Designing a minibinder against the kinase PrkC

The target was the serine/threonine protein kinase PrkC from Myxococcales, a regulator of stationary phase, possibly represented here by a single domain.

Target sequence: MSADTQVLESLAFLYLTFGHSTDGQLSADEMRLLAAKLREWAPESELGDIGELLRRSVGSYKAAKDKLGEARKITASLKGTLDDDQLRRVLSDLEGIAEADGQVIDEEKAFIEQTRASLGIL

Starting binder: DDDDDDYMMEFLMLLALFEILMEEYKKRIKKADPEEREEVAEKYKKIAKEFIKMLIEIKEEAAEEND

Modelled complex:
Amino acid sequence: MSADTQVLESLAFLYLTFGHSTDGQLSADEMRLLAAKLREWAPESELGDIGELLRRSVGSYKAAKDKLGEARKITASLKGTLDDDQLRRVLSDLEGIAEADGQVIDEEKAFIEQTRASLGIL
Amino acid sequence: DDDDDDYMMEFLMLLALFEILMEEYKKRIKKADPEEREEVAEKYKKIAKEFIKMLIEIKEEAAEEND
Repeated sequence: MSADTQVLESLAFLYLTFGHSTDGQLSADEMRLLAAKLREWAPESELGDIGELLRRSVGSYKAAKDKLGEARKITASLKGTLDDDQLRRVLSDLEGIAEADGQVIDEEKAFIEQTRASLGIL
Repeated sequence: DDDDDDYMMEFLMLLALFEILMEEYKKRIKKADPEEREEVAEKYKKIAKEFIKMLIEIKEEAAEEND
């Protein structure tokens, strides 16, 4: 059952911000990684529902004026919603996405470090 | 304006989910008894049709905005 549609939509926005924040250099391989991560979060959800949710997340991403600021708000909300193991998974997903394109930009480094500090996990 | 990038993002992500669907189908069909295989195939075909419709809709929306 897709129990946490809001959480999954938030994760999609967050991961899109990571993958797209550098100028839209998302490859098919990067998208496969993002999709695989989202599927791992919701293995019992119907994939059609995940598809519709992703379409909404892309729309929200397009509309956001401050994409990184919105991603930081999402991170704070997730801290109140997810347990520590789930928060560690968010960080692991972000690290994997950053490594997938082979470039680590300052904004991604700063985002990961700010997220780690904000979540208070090792 | 980067509308083409936005539709490409959506399209690629849905295509990636479709690939995951096909891998899950392969695993499920291997586990299915011979009598279950037709039901499993029909179930996954219906889901695949939903994905194909979404992919087509995205391409049609992109074409309309680029005109």

Every complex here was modeled, so structures and binding outcomes alike are predictions rather than measurements.

We began with M13I + R37Q. The binder's Met13, in its first helix, lay against the target's Leu16, Met31, Leu34 and Leu54, while its Arg37 made no lasting contact. The pair was predicted to bind better and became the best design so far. Ile13 kept all of those neighbors except Leu16, Gln37 stayed off the interface, and the binder's Met8 picked up the target's Leu26. A stiffer, branched side chain may have suited this greasy patch, though the replacements were not tested separately.

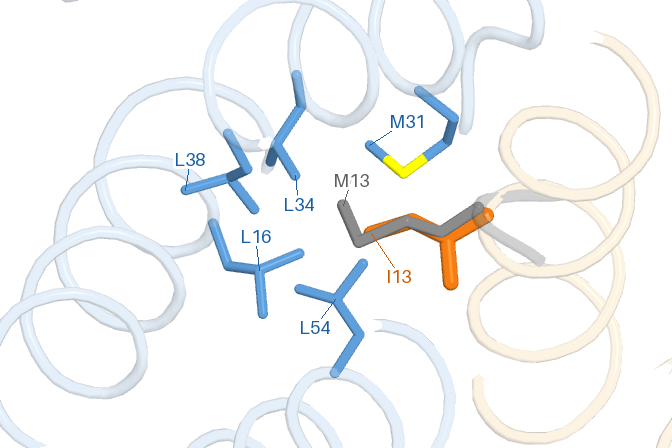
M13I beside the target's Leu16, Met31, Leu34 and Leu54, with the old side chain gray, the new one orange and target residues blue. Dashes in these pictures mark polar contacts in a single prediction; the discussion ignores those that don't recur across predictions.

Next came E10Y + L14G. Glu10 formed a salt bridge with the target's Arg55, and Leu14 rested on its Gly51 and Arg55. This variant was predicted to bind far worse and was dropped. It could not be placed reliably on the target. Losing a charge pair and a hydrophobic side chain together, with glycine loosening the helix, was a plausible cause.

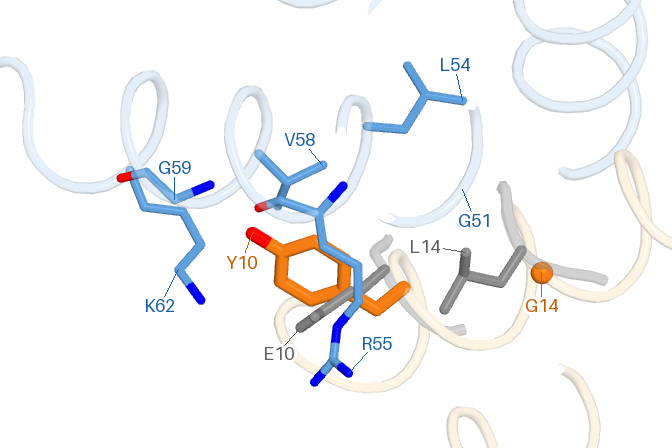
E10Y + L14G on the earlier design's pose, near the target's Gly51, Arg55 and Val58.

Round three tried E24I + E57D. Glu24 paired with the target's Arg39, and Glu57, in the binder's second helix, with its Arg55. The replacements were predicted to weaken binding greatly and were discarded. No dependable arrangement emerged. Isoleucine cannot form a salt bridge, and the shorter aspartate may have struggled to reach its partner.

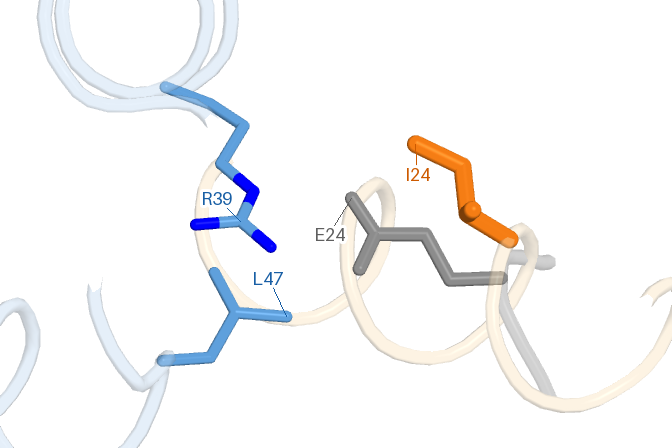
E24I on the earlier design's pose, near the target's Arg39 and Leu47.

In M8F + L21W, the outgoing Met8 touched the target's Leu26, and Leu21 its Leu47. The prediction was for much weaker binding, so neither replacement was kept. The binder's placement became uncertain, perhaps because one or both rings were too bulky.

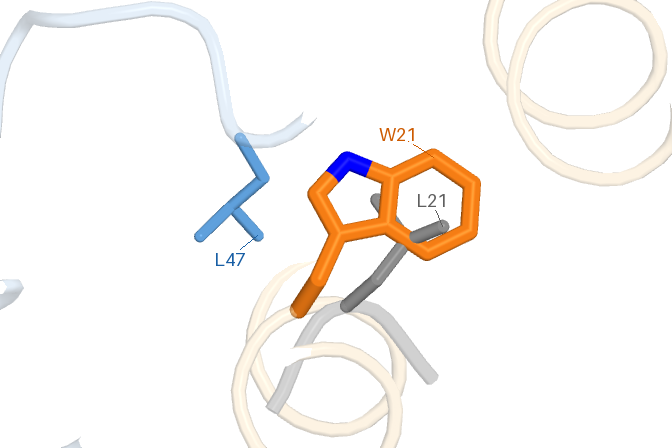
L21W on the earlier design's pose, beside the target's Leu47.

Round five, M8V + E50P, again replaced the methionine on the target's Leu26, along with a glutamate that grazed its Gly48. This was predicted to destabilize the complex and was set aside. Neither new residue held a contact, and the binder's Met9, Ile13 and Phe51 each lost some packing. Valine was probably too short, and proline may have distorted the second helix.

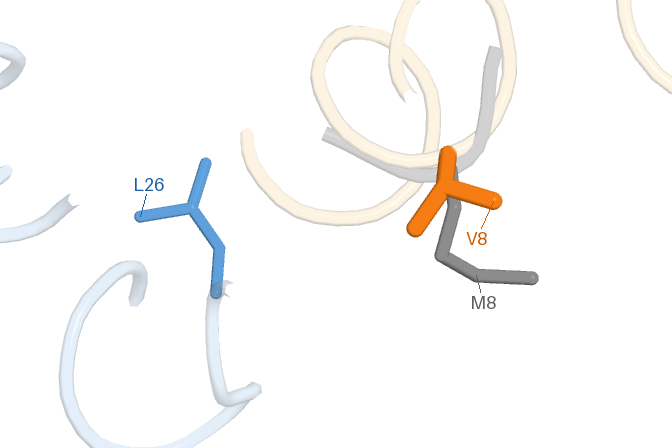
M8V beside the target's Leu26.

Then came L12I + L17E. Leu12 sat against the target's Ala28 and Met31, and Leu17 against its Ala35, Ile50 and Leu54. Predicted to be strongly deleterious, the pair was dropped. The model settled on no trustworthy binding position. The likelier culprit was Glu17, since burying a charge among nonpolar side chains is costly.

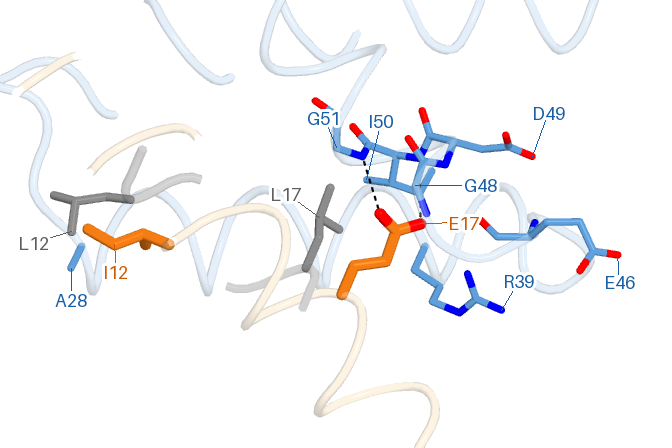
L17E + L12I, with the target's Ala28, Ile50 and Gly51 among the residues drawn.

Round seven combined L17E + E19A, replacing that same leucine and a glutamate paired with the target's Arg32. It was predicted to bind far worse and was not kept. Again the placement was unreliable. The shared Glu17 strengthened the suspicion about a buried charge, although the missing salt bridge could also have mattered.

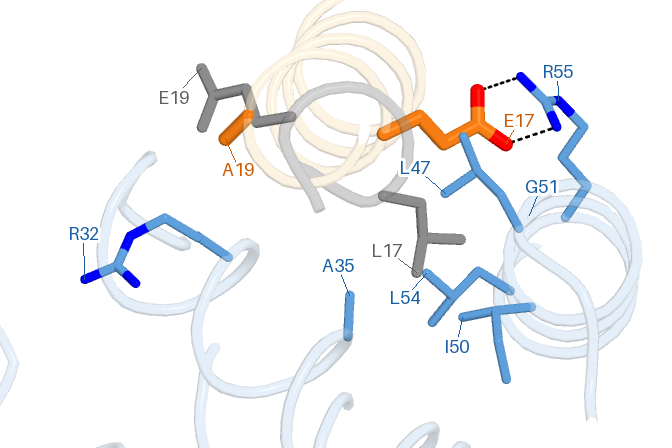
L17E + E19A near the target's Arg32, Ala35, Ile50 and Leu54.

Round eight made one replacement, E50K, at the glutamate that brushed the target's Gly48. It was predicted to strengthen binding and was carried forward. Lys50 formed a salt bridge with the target's Asp49, while the binder's Glu10 lost some packing against Arg55 of the target. With nothing else changed, the credit belonged to this position, probably because a positive charge suited an acidic stretch of the target.

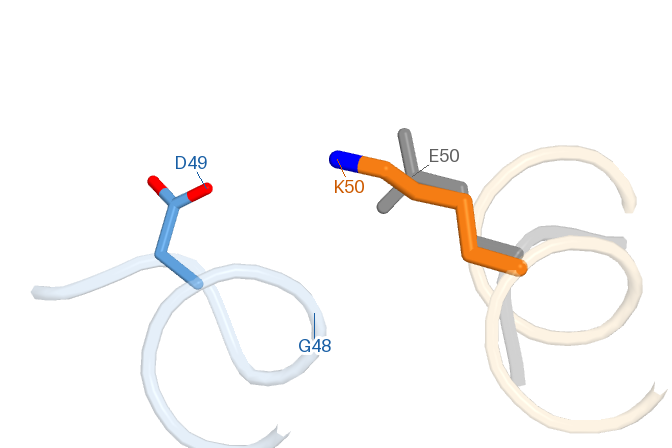
E50K beside the target's Gly48 and Asp49.

In D2Q + K46R, neither original residue had a persistent partner on the target. The pair was predicted to be beneficial and gave the new best design so far. Arg46 formed a salt bridge with the target's loop residue Glu46, while Gln2 stayed free. The target's Leu54 also traded the binder's Leu17 for Leu14, and its Val58 lost touch with the binder's Met9. Arginine's longer reach may have helped, but Gln2 could have contributed too.

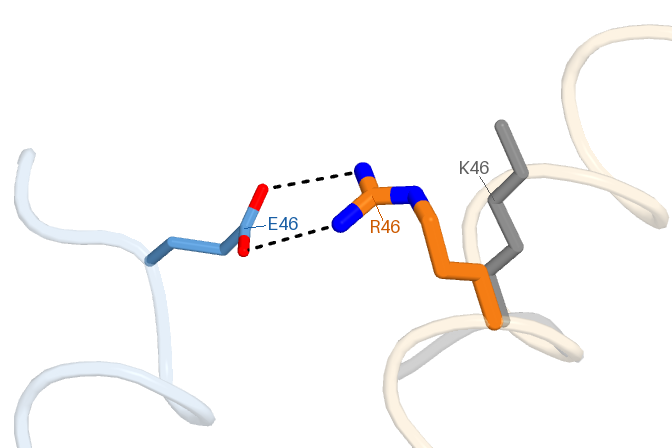
K46R beside the target's Glu46.

Round ten brought E10H + L17A. Glu10 touched the target's Val58 and paired with its Arg55, and Leu17 lay on its Ala35 and Ile50. The replacements were predicted to destabilize the complex severely and were rejected. No convincing placement was found. Histidine offered no negative charge, and alanine probably left a hollow where leucine had been.

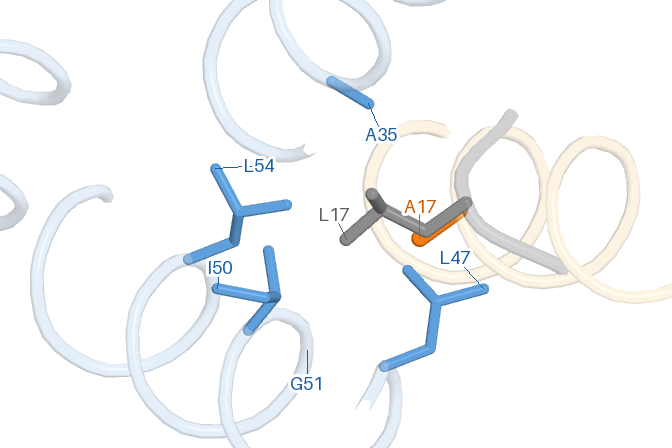
L17A near the target's Ala35, Ile50 and Leu54.

Next was D6L + Y44F. Asp6 leaned on the target's Lys62, and Tyr44 had no regular contact. This design was predicted to bind better and took over as the best design so far. Leu6 retained Lys62 and reached the target's Leu16, His20, Val58 and Tyr61, while Phe44 remained out of contact. The binder's Met9 shifted from the target's Leu16 and Tyr61 toward its Gly19, and Gln2 gained a backbone hydrogen bond to the target's His20. Filling a largely nonpolar pocket seemed the likeliest explanation, though D6L was never tried alone.

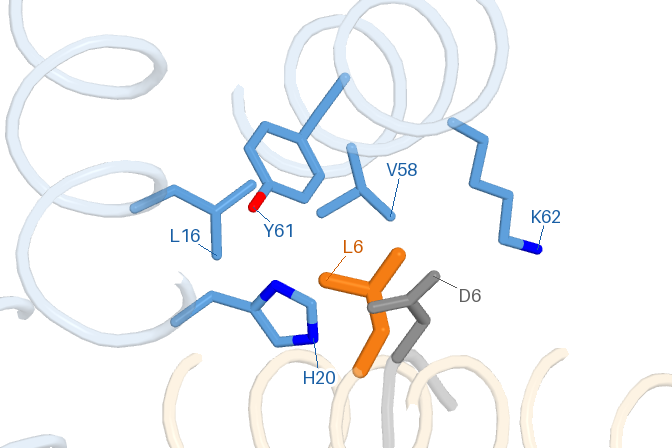
D6L among the target's Leu16, His20, Val58, Tyr61 and Lys62.

Round twelve tested K43A, at a lysine that only skimmed the target's Glu46. It was predicted to be neutral, and the lysine stayed. Ala43 made no lasting contact, suggesting that this glancing touch had contributed little.

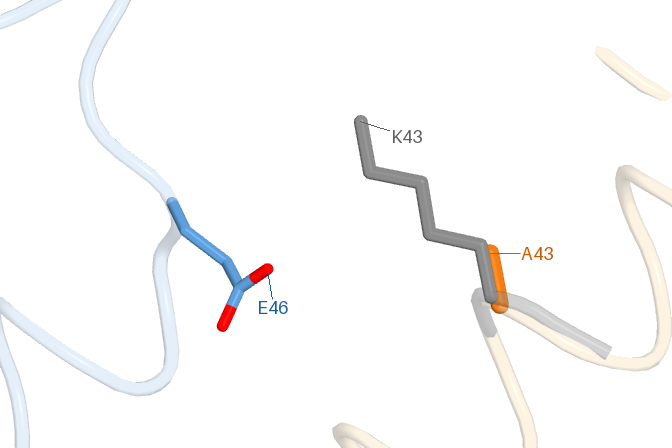
K43A near the target's Glu46.

With E10L + E61L, both outgoing glutamates formed salt bridges to the target's Arg55. Binding was predicted to weaken, and the variant was dropped. Leu10 nestled against the target's Leu54, Arg55 and Val58, while Leu61 lost contact. The binder's Asp3 gained a salt bridge to the target's Lys62, but some packing slipped elsewhere. The new contacts apparently could not repay the lost charge pairs.

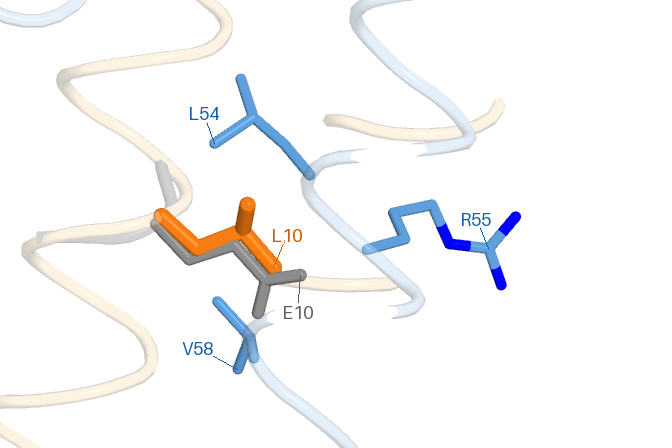
E10L beside the target's Leu54, Arg55 and Val58.

Round fourteen was D5K + I47N. Asp5 only just reached the target's His20, and Ile47 rested on its Glu46. The pair was predicted to stabilize the complex and was adopted. Lys5 hydrogen-bonded to the target's backbone at Gly19, His20, Thr22 and Gly24, where a helix gives way to a loop. Such helix ends expose carbonyl oxygens that welcome a positive charge. Asn47 hydrogen-bonded to the target's Glu46 and Gly48 backbone, and the binder's Lys50 gained packing on the target's Gly48 and Glu52. Either replacement, or both, could have explained the gain.

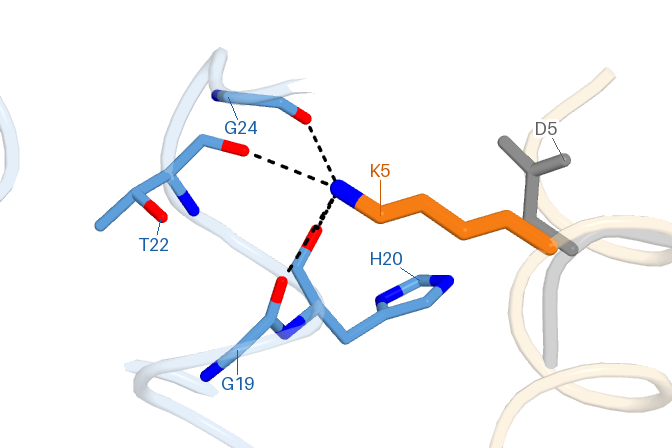
D5K beside the target's Gly19, His20, Thr22 and Gly24.

In P34G + F51L, Pro34 lay off the interface, while Phe51 covered the target's Leu47, Gly48 and Gly51. The pair was predicted to leave binding about the same and was not carried forward. Gly34 touched nothing consistently and Leu51 retained only Gly48. The contacts did not explain why that loss cost so little.

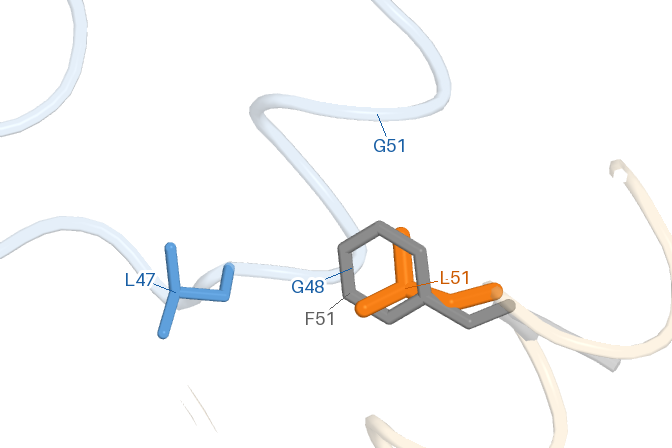
F51L near the target's Leu47, Gly48 and Gly51.

Round sixteen tried I20L + E24G. Ile20 fitted against the target's Ala35, Arg39 and Leu47, and Glu24 paired with that same arginine. The variant was predicted to bind much worse and was discarded. Leu20 kept only Arg39, Gly24 lost the salt bridge, and the binder's Lys5 and Asn47 each gave up a hydrogen bond. Poorer shape matching and the missing charge may both have contributed.

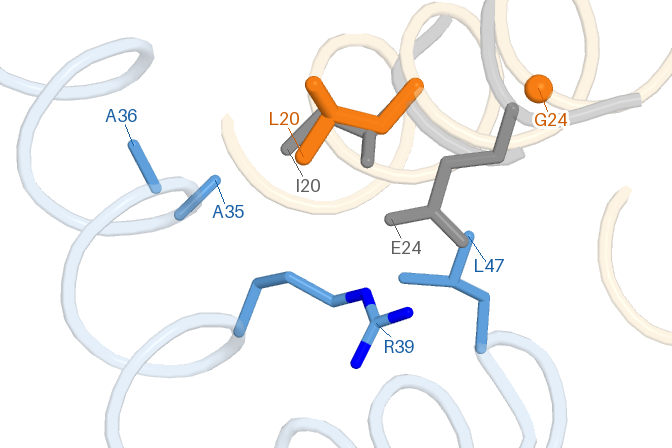
I20L + E24G near the target's Ala35, Arg39 and Leu47.

The overall best was therefore the design from round fourteen, carrying D2Q + D5K + D6L + M13I + R37Q + Y44F + K46R + I47N + E50K. It was predicted to bind far better than the starting binder, with a confidently modeled interface.

Final binder: DQDDKLYMMEFLILLALFEILMEEYKKRIKKADPEEQEEVAEKFKRNAKKFIKMLIEIKEEAAEEND

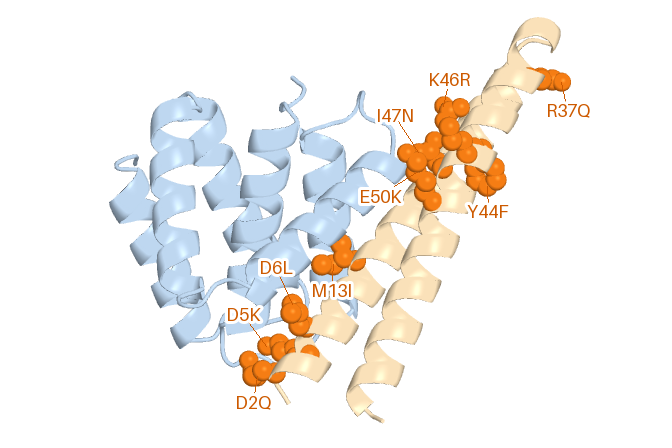
The whole final complex, with the target pale blue, the binder pale orange and side chains that differ from the start as orange spheres.

So what did this target want? The predictions favored a nonpolar face on the binder's first helix, built from Leu6, Met8, Met9, Leu12, Ile13, Leu14, Leu17, Ile20 and Leu21. Around it, they favored matched charges: binder glutamates at 10, 57 and 61 for the target's Arg55, and at 24 for its Arg39. They also favored the binder's Arg46 and Lys50 facing the target's acidic Glu46, Asp49 and Glu52, with Lys5 and Asn47 donating hydrogen bonds to the target's backbone. The binder's Lys43 and Phe51 appeared more negotiable.

The predictions argued against a charge or a small side chain at binder position 17, bulky rings at 8 and 21, glycine or proline in the contacting stretches of helix, and giving up the glutamates that faced the target's arginines. Most of these lessons came from paired replacements, so they were firmer for the combinations than for any single position.